# Nanobody side chains at a strand and helix surface of PhnG

The target is PhnG, a protein of the phosphonate C-P lyase system of Pseudomonadota. Its site mixes three kinds of chemistry: backbone groups along a strand, nonpolar side chains, and charges of both signs. A binder has to cover the nonpolar surface while offering partners to the polar groups beside it.

Target sequence: MSAANQTTLTASQLARQHWLGVLAKVPAEQLQQQWAALDLTPDYQLIRPPEIGLTMVRARVGGSGQPFNMAEMTITRCAIRLTSGTLGVSYVAGRDKRKALTVALADALLQEDTDQQLQQQLVVPLEASLQAAADARAADASQTKVDFFTLVRGEDE

Starting nanobody: QVQLVETGGGLVQAGGSLRLSCAASGNISSFAEMGWYRQAPGKQRELVAAILKDLGKYYADSVQGRFTISRDNAKNAVYLQMNSLTPEDTAVYFCNADDDDSLFDEPEYPYWGQGTQVTVSS

Predicted structure:
């Protein structure tokens, strides 16, 4: 216990935080391919049609100095409501309106996914794809280290 | 070439209903977005309601709850059911179609109908 952690989330809040993170990070092409394969036809209304906006990225000089605006970051956000009343939202980097809509729809449907079919058919495969890409980058970095180490040592005739 | 033809406009008393129809001469199933715009005298054309290929719907705040958009791909038609009409709904209503997935951005190659007059008297 020590410090009270006010950010203790329920299981459903943790699940939602997780799928929103996965869906936002996955490249749009992969998301749309996986989404299209599910052939879903939800009945919904756009509450906030996809809208491109800007947000400020802030930084500090040397990590401890006074904050300053470093850059503007483009984001696209969307909100939809299913006929059940469930609200889905998205907040994705870039200008991809279709991705923002798809993430919002998936968010709403995942909240209603009591038998975890959509979690298994959409979120799990996309997360595996993100993990595979991260593993490939790590393997490249390790190969570079091995080559450097081999070059330094292997030249002793 | 796709042509859009609106019907169903006319004169109606406040509180009344009209149903607008928009028939297309070509196959509408490929259009990413179809919808209804309106333009009152001296005002800019404004989006009233839109329906996406996946049947997602959008309504302007001023018509929410009173208007219903629907799309029948088999009949190549889009409809706007307008209930509880007020004199502020008086305008020329235009059907619109866009095969570009712009999601309500300015369409690059839009198809527009000729417009149908709706007049709501008090």
């Amino acid at each position: 216990m020590s410090a009270a952690n006010q950010t203790t989330l329920t299981a459903s809040q943790l699940a939602r935080q997780h799928w929103l993170g996965v869906l936002a990070k996955v490249p749009a092409e992969q998301l749309q391919q996986q989404w299209a394969a599910l052939d879903l036809t939800p009945d919904y209304q756009l509450i906030r049609p996809p809208e491109i906006g800007l947000t400020m990225v802030r930084a500090r000089v040397g990590g401890s100095g006074q904050p300053f605006n470093m850059a503007e970051m483009t984001i696209t956000r969307c909100a939809i409501r299913l006929t059940s009343g469930t609200l889905g939202v998205s907040y994705v980097a870039g200008r991809d309106k279709r991705k923002a809509l798809t993430v919002a729809l998936a968010d709403a449907l995942l909240q209603e996914d009591t038998d975890q079919q959509l979690q298994q058919q959409l979120v799990v495969p996309l997360e595996a794809s993100l993990q595979a890409a991260a593993d490939a980058r790590a393997a490249d970095a390790s190969q570079t280290k091995v080559d450097f180490f081999t070059l330094v040592r292997g030249e002793d005739e | 070439q796709v042509q859009l033809v609106e019907t169903g406009g006319g004169l109606v008393q406040a509180g009344g209903s009209l149903r607008l129809s928009c028939a297309a001469s070509g196959n509408i199933s490929s259009f990413a977005e179809m919808g209804w715009y309106r333009q009152a005298p001296g005002k800019q054309r404004e989006l009233v309601a839109a329906i996406l290929k996946d049947l997602g719907k959008y309504y302007a705040d001023s018509v929410q709850g009173r208007f219903t958009i629907s799309r029948d791909n088999a009949k190549n038609a889009v409809y706007l059911q307008m209930n509880s009409l007020t004199p502020e709904d008086t305008a020329v209503y235009f059907c619109n179609a866009d095969d570009d997935d712009s999601l309500f951005d300015e369409p690059e190659y839009p198809y527009w109908g000729q417009g149908t007059q709706v007049t709501v008297s008090s």

Residues are numbered sequentially along each chain, not by an antibody scheme. All structures and outcomes here are computed, and none has been checked by experiment. Each candidate is compared with the parent sequence, the best design up to that point.

At the start, the nanobody's CDR2 loop lies along the target strand D43 to L46. Its CDR3 loop reaches target P49 and P50 and the helix residues K97 and R98.

## CDR3 and CDR2 along the target strand

The swap D100G is predicted to be tolerated, with no real gain. Neither aspartate nor glycine holds a steady contact with the target, and the parent sequence stays.

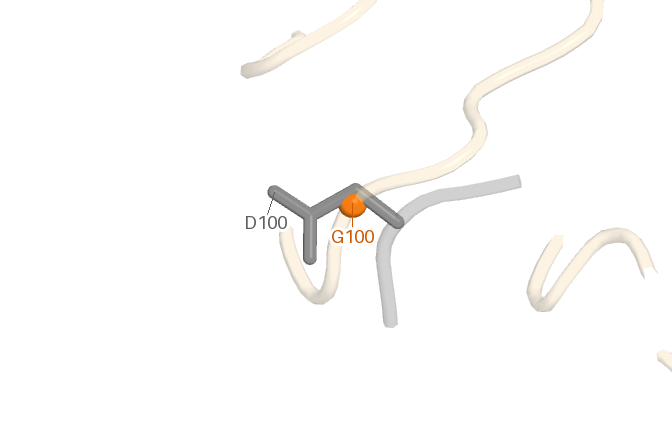
Binder swap D100G, with no target residue near enough to draw; close-ups show old side chains in gray, new ones in orange and target residues in blue. The close-ups each come from a single predicted structure, whose polar contacts are dashed; the text goes by what most predictions agree on, which may be fewer bonds.

Together, K57L, L103Y and F104I are strongly disfavored by the calculation. In the parent, K57 forms a salt bridge with target D43, L103 rests against target P50, K97 and R98, and F104 covers target L46 and P49. The candidate removes that charge and reshapes both nonpolar contacts. It cannot be placed reliably on the target, and no single swap can be blamed.

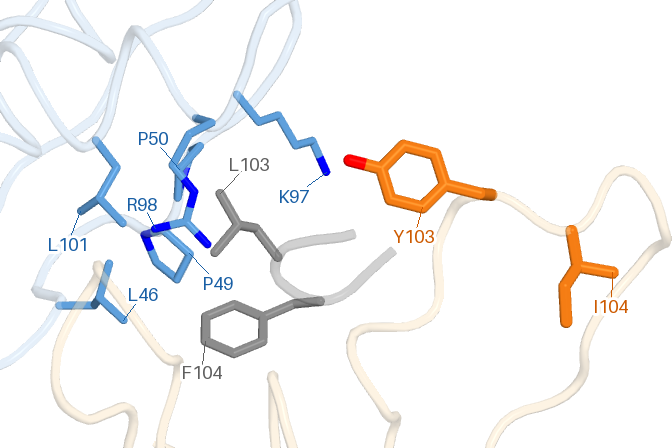
L103Y and F104I overlaid on the parent pose, near target L46, P49, P50, K97, R98 and L101.

The combination D54T, Y58F and D101Y is predicted to be severely damaging. Parent D54 hydrogen-bonds to target Y44, Y58 lies against target L46 and P49, and D101 pairs with target R98. Removing both carboxylates may matter more than removing the tyrosine hydroxyl, but the model gives no dependable arrangement to show this.

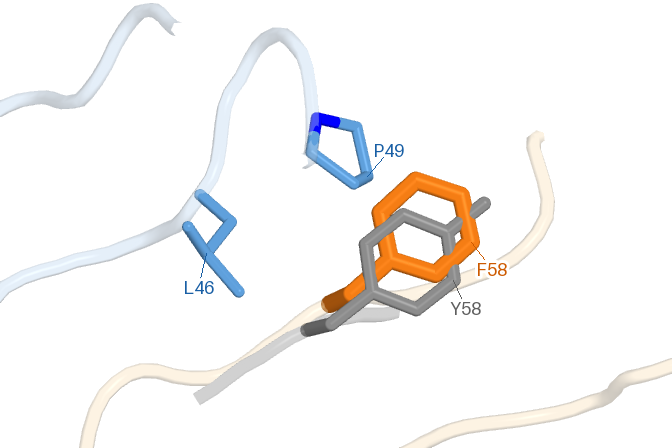
Y58F beside target L46 and P49.

A candidate with Y58D, Y59E and L103Y is heavily disfavored. Acids replace the rings that touch target L46, P49 and Q45, while a bulkier residue replaces the leucine near target P50. Charge beside nonpolar surface is a plausible cause, although the binding mode is left unresolved.

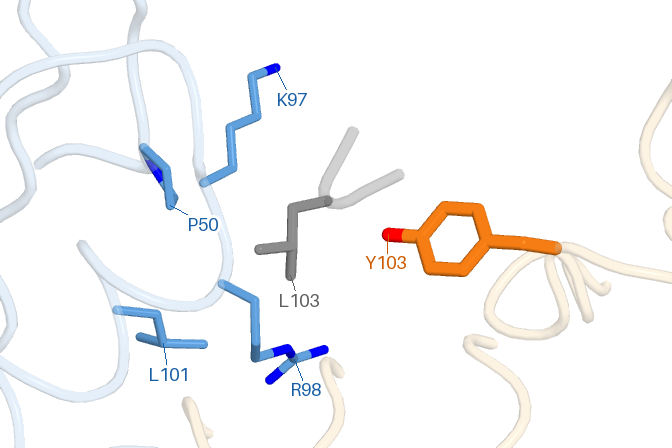
L103Y overlaid on the parent pose, with target P50, K97, R98 and L101.

D54E with G56Q is also predicted to be very damaging. Both parent residues sit by target Y44, the aspartate hydrogen-bonded and the glycine only grazing it. Longer side chains may crowd this part of CDR2, and no convincing complex emerges.

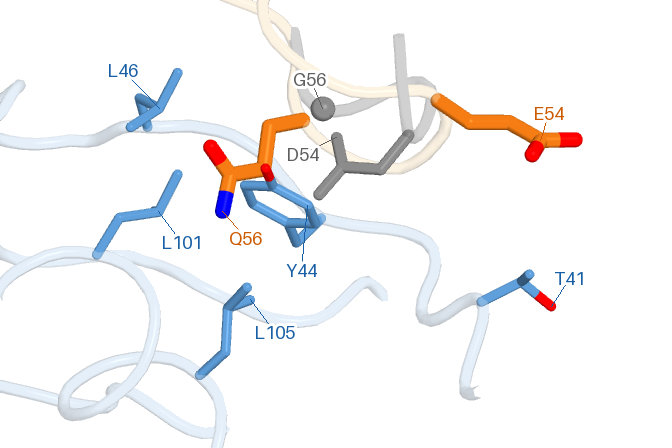
D54E and G56Q overlaid on the parent pose, near target T41, Y44, L46, L101 and L105.

The calculation strongly disfavors F104E alone. The phenylalanine covers target L46 and P49, which offer a carboxylate no compensation for losing water. The model no longer settles on a placement, suggesting that this position needs a nonpolar side chain.

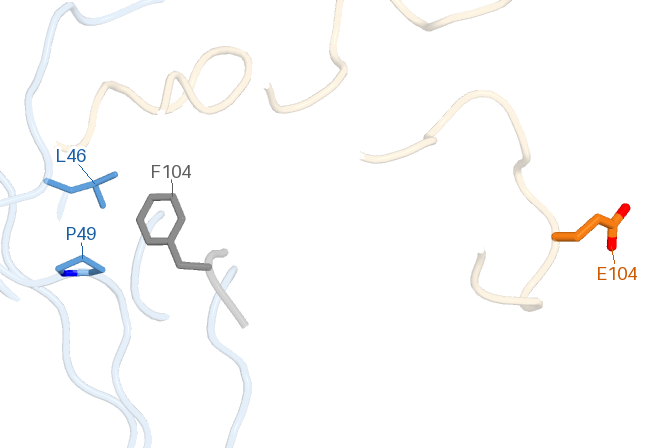
F104E overlaid on the parent pose, beside target L46 and P49.

## The CDR3 backbone and the CDR2 turn

E106P is predicted to be advantageous and enters the parent sequence. Neither residue makes steady contact with the target, but binder L103 gains a backbone hydrogen bond with target K97. Proline restricts the backbone, so it may hold CDR3 in a suitable shape.

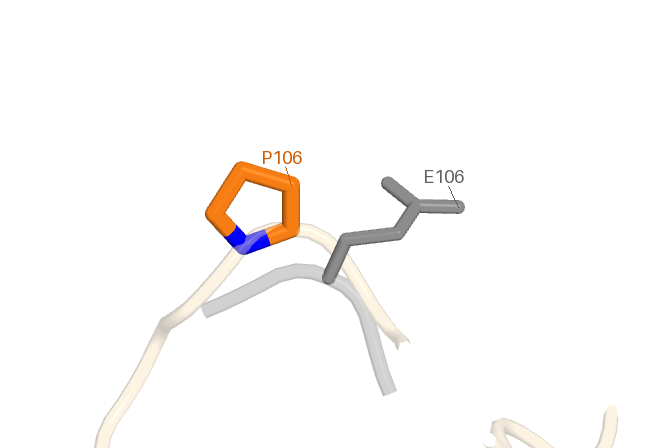
E106P, with no target residue near enough to draw.

D54N on its own is sharply disfavored. Asparagine keeps the size of the aspartate that bonds to target Y44, but loses its charge and turns an acceptor into a donor. That may upset the contact in this parent, as the candidate has no reliable docked position.

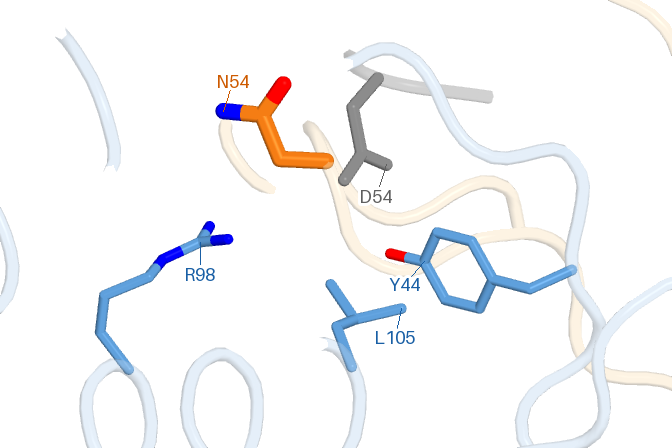
D54N overlaid on the parent pose, near target Y44, R98 and L105.

The set M34I, L52I and D54G is predicted to be tolerated, leaving the parent sequence unchanged. Position 34 stays out of contact, but the binder shifts. I52 leaves target L46 and only brushes target Y44, R98 and L101, while G54 forms a backbone hydrogen bond with target W35. Binder K53 gains a backbone bond with target R98, and L55 engages target W35 and Y44. These gains appear to balance the loss of K57's links to target D43 and L46, and of Y58's contact with target P49.

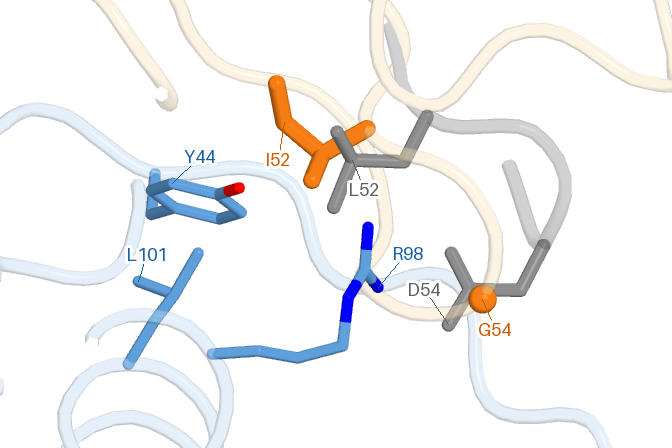
D54G and L52I, with the old binder overlaid on the new pose, near target Y44, R98 and L101.

For L52F, the prediction is severe damage. The parent leucine sits against target L46, and a phenyl ring is probably too bulky for that space. The candidate finds no well-defined fit.

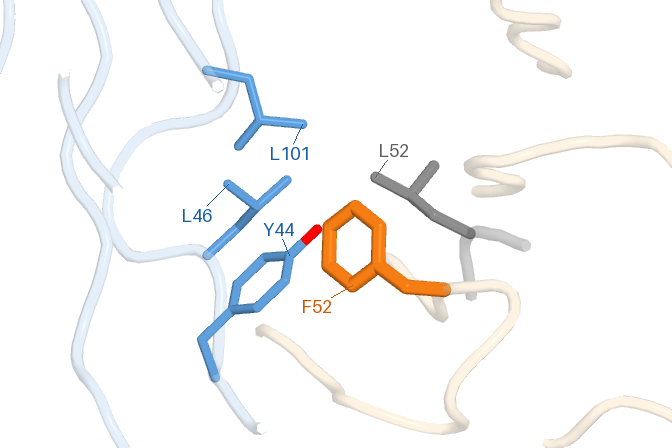
L52F among target Y44, L46 and L101.

D54N paired with K57R is favored by the calculation, and both swaps are carried forward. The binder shifts so that N54 forms a backbone hydrogen bond with target W35. R57 keeps the salt bridge to target D43, while its backbone now pairs with target P42 and Y44 instead of Y44 and L46. Binder K53 and L55 gain backbone bonds with target R98 and Y44 respectively, though L52, Y58 and Y59 lose contact with target L46, P49 and Q45 respectively.

Because D54N alone is disfavored in the same parent, arginine makes the difference here. Its longer reach may preserve the salt bridge in the shifted position. K57R is not tested alone.

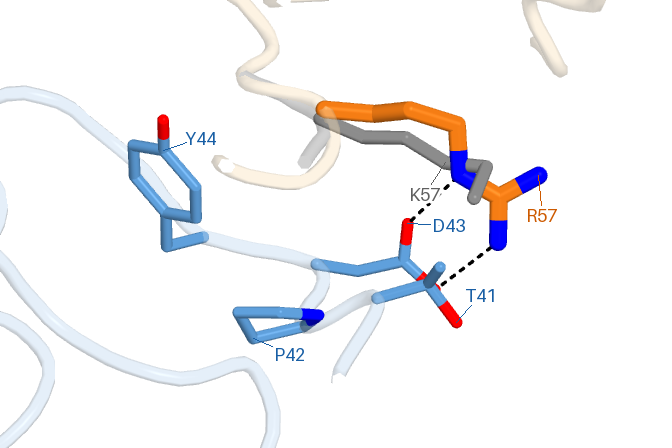
K57R, with the old binder overlaid on the new pose, along target T41, P42, D43 and Y44.

## CDR2 between the target helices and strand

L55E, R57I and Y58W together are predicted to be highly damaging. Parent L55 now nestles among target W35, R98, L101, T102 and L105, a largely nonpolar setting that should suit glutamate poorly. Isoleucine also forfeits the salt bridge to target D43, and tryptophan enlarges the ring against target Y44 and L46. With no trustworthy model of the complex, these effects cannot be separated.

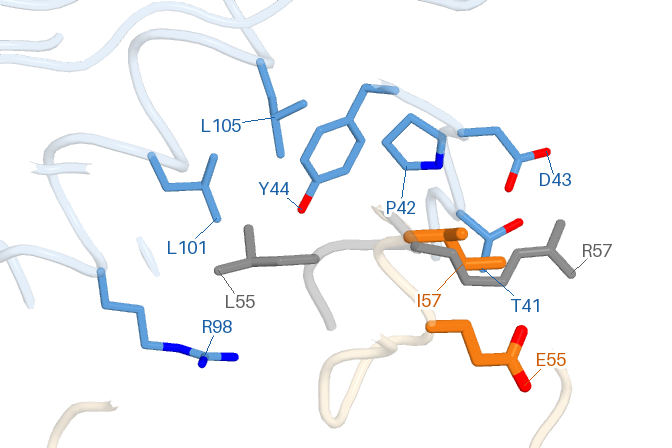
L55E and R57I overlaid on the parent pose, near target T41 to Y44, R98, L101 and L105.

The calculation strongly disfavors N54E with G56Y. Parent N54 bonds to target W35, and G56 skims target L40, T41, P42 and Y44. The placement becomes uncertain, again consistent with limited room for larger residues at this turn.

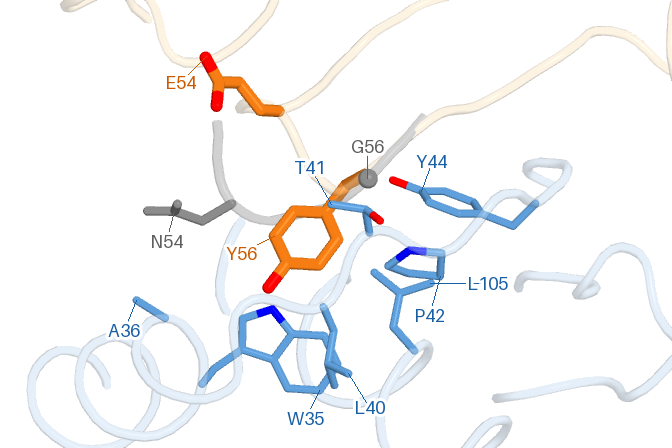
G56Y and N54E overlaid on the parent pose, near target W35, A36, L40 to P42, Y44 and L105.

A32N, L52V and S102N are predicted to be advantageous as a group and join the parent sequence. Position 32 still only grazes target R98. V52 makes firmer contact with target L101 than leucine does, and N102 adds a backbone hydrogen bond with target K97 that serine lacks. Binder D101 and L103 gain contacts on the same helix, while F104 loses target L101 and Q64 loses target Q45. A closer fit to the helix may explain the gain, but no swap is isolated.

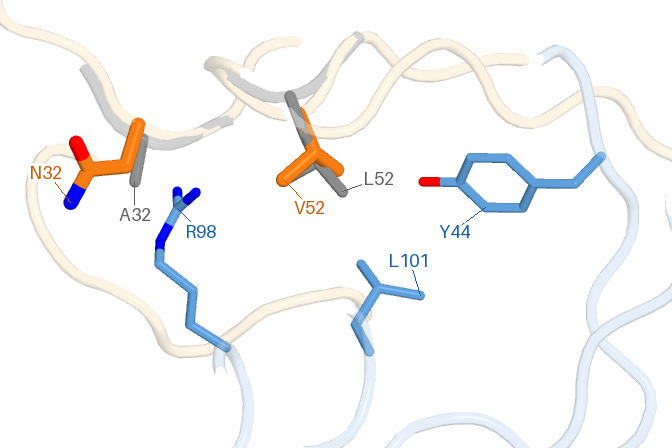
L52V and A32N near target Y44, R98 and L101.

## Strand pairing and the basic helix face

Y59F is predicted to be tolerated, without improving on the parent sequence. Either ring lies against target D43, and the backbone bond to target Y44 persists, so the hydroxyl appears dispensable.

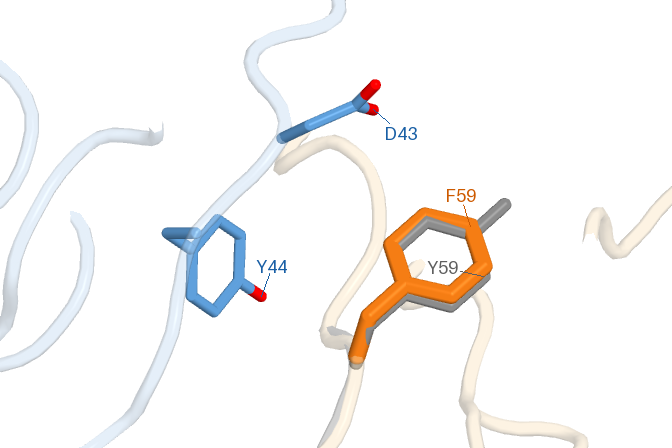
Y59F beside target D43 and Y44.

The candidate carrying Y58R and N102T is strongly disfavored. R58 still touches target Y44 and L46 but loses target Q45, and T102 lacks the bond to target K97. Binder D101 loses its salt bridge with target R98, and V52 loses target L101. F104 regains target L101, which apparently does not offset the looser hold on the helix.

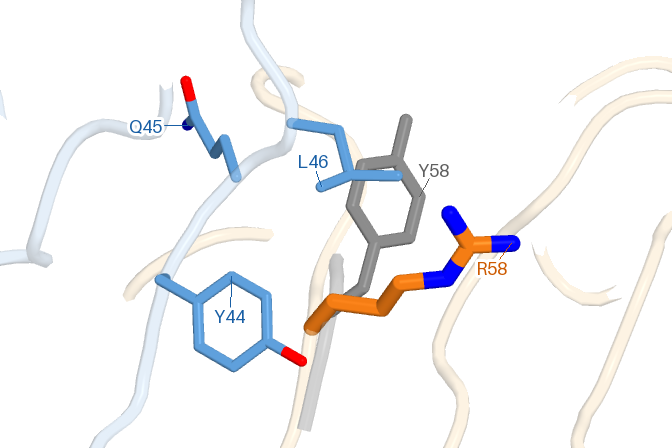
Y58R against target Y44, Q45 and L46.

L55E, R57Y and D101A are predicted to do major damage together. The binder shifts, and E55 leaves the leucine's helical pocket for target T41 and Y44. Y57 pairs with the backbone of target Y44 and L46 but has no salt bridge to D43, and A101 gives up target R98. Binder V52, K53 and N54 also lose their helix contacts. Renewed contacts with target P49 and K97 seem too little to compensate.

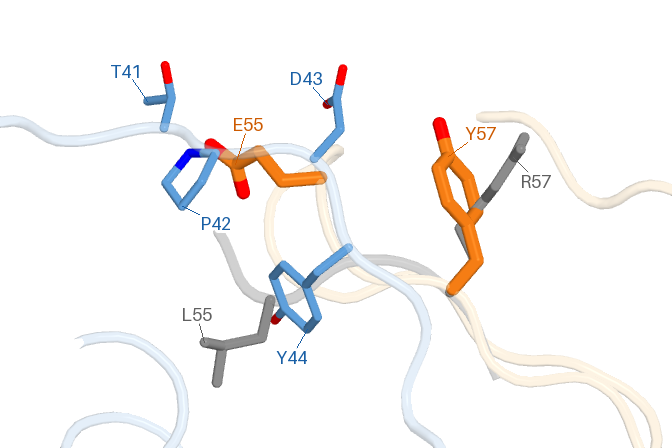
L55E and R57Y, with the old binder overlaid on the new pose, along target T41 to Y44.

## The assembled interface

The best design carries A32N, L52V, D54N, K57R, S102N and E106P. The calculation favors it over the starting nanobody by a wide margin and models its interface with confidence.

Best design: QVQLVETGGGLVQAGGSLRLSCAASGNISSFNEMGWYRQAPGKQRELVAAIVKNLGRYYADSVQGRFTISRDNAKNAVYLQMNSLTPEDTAVYFCNADDDDNLFDPPEYPYWGQGTQVTVSS

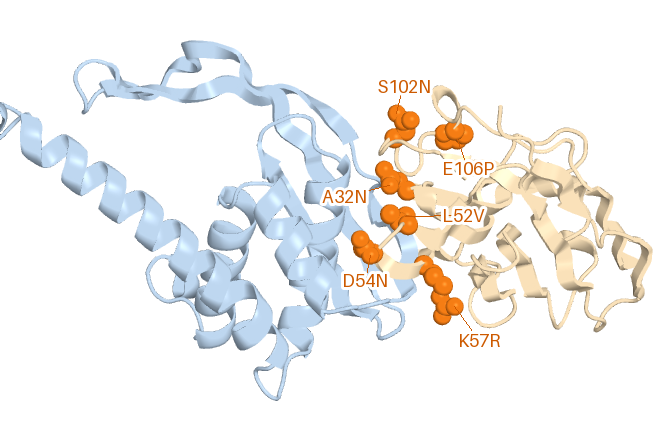
The whole complex, with the target in pale blue, the binder in pale orange and side chains that differ from the start as orange spheres.

The predictions favor a CDR2 that pairs its backbone with target P42 and Y44 while filling the space beside the helices. That means a compact aliphatic residue at binder position 52 against target L101, leucine at 55 against target W35, L101 and L105, and aromatic rings at 58 and 59 along the strand. Asparagine at 54 is favored when accompanied by arginine at 57, which pairs with target D43.

In CDR3, they favor the acids D101 and D105 opposite target R98 and K97, and the nonpolar L103 and F104 over target P50, L101, Y44 and L46. N102 bonds with target K97, and proline at 106 helps without steady contact.

The clearest changes to avoid are a bulky ring at binder position 52, an acid at 104, and asparagine at 54 as a lone swap with lysine still at 57. Larger residues at 54 and 56, charges at 55 and 58, and loss of the salt bridges from 57 and 101 are also disfavored, though that evidence comes only from combined swaps.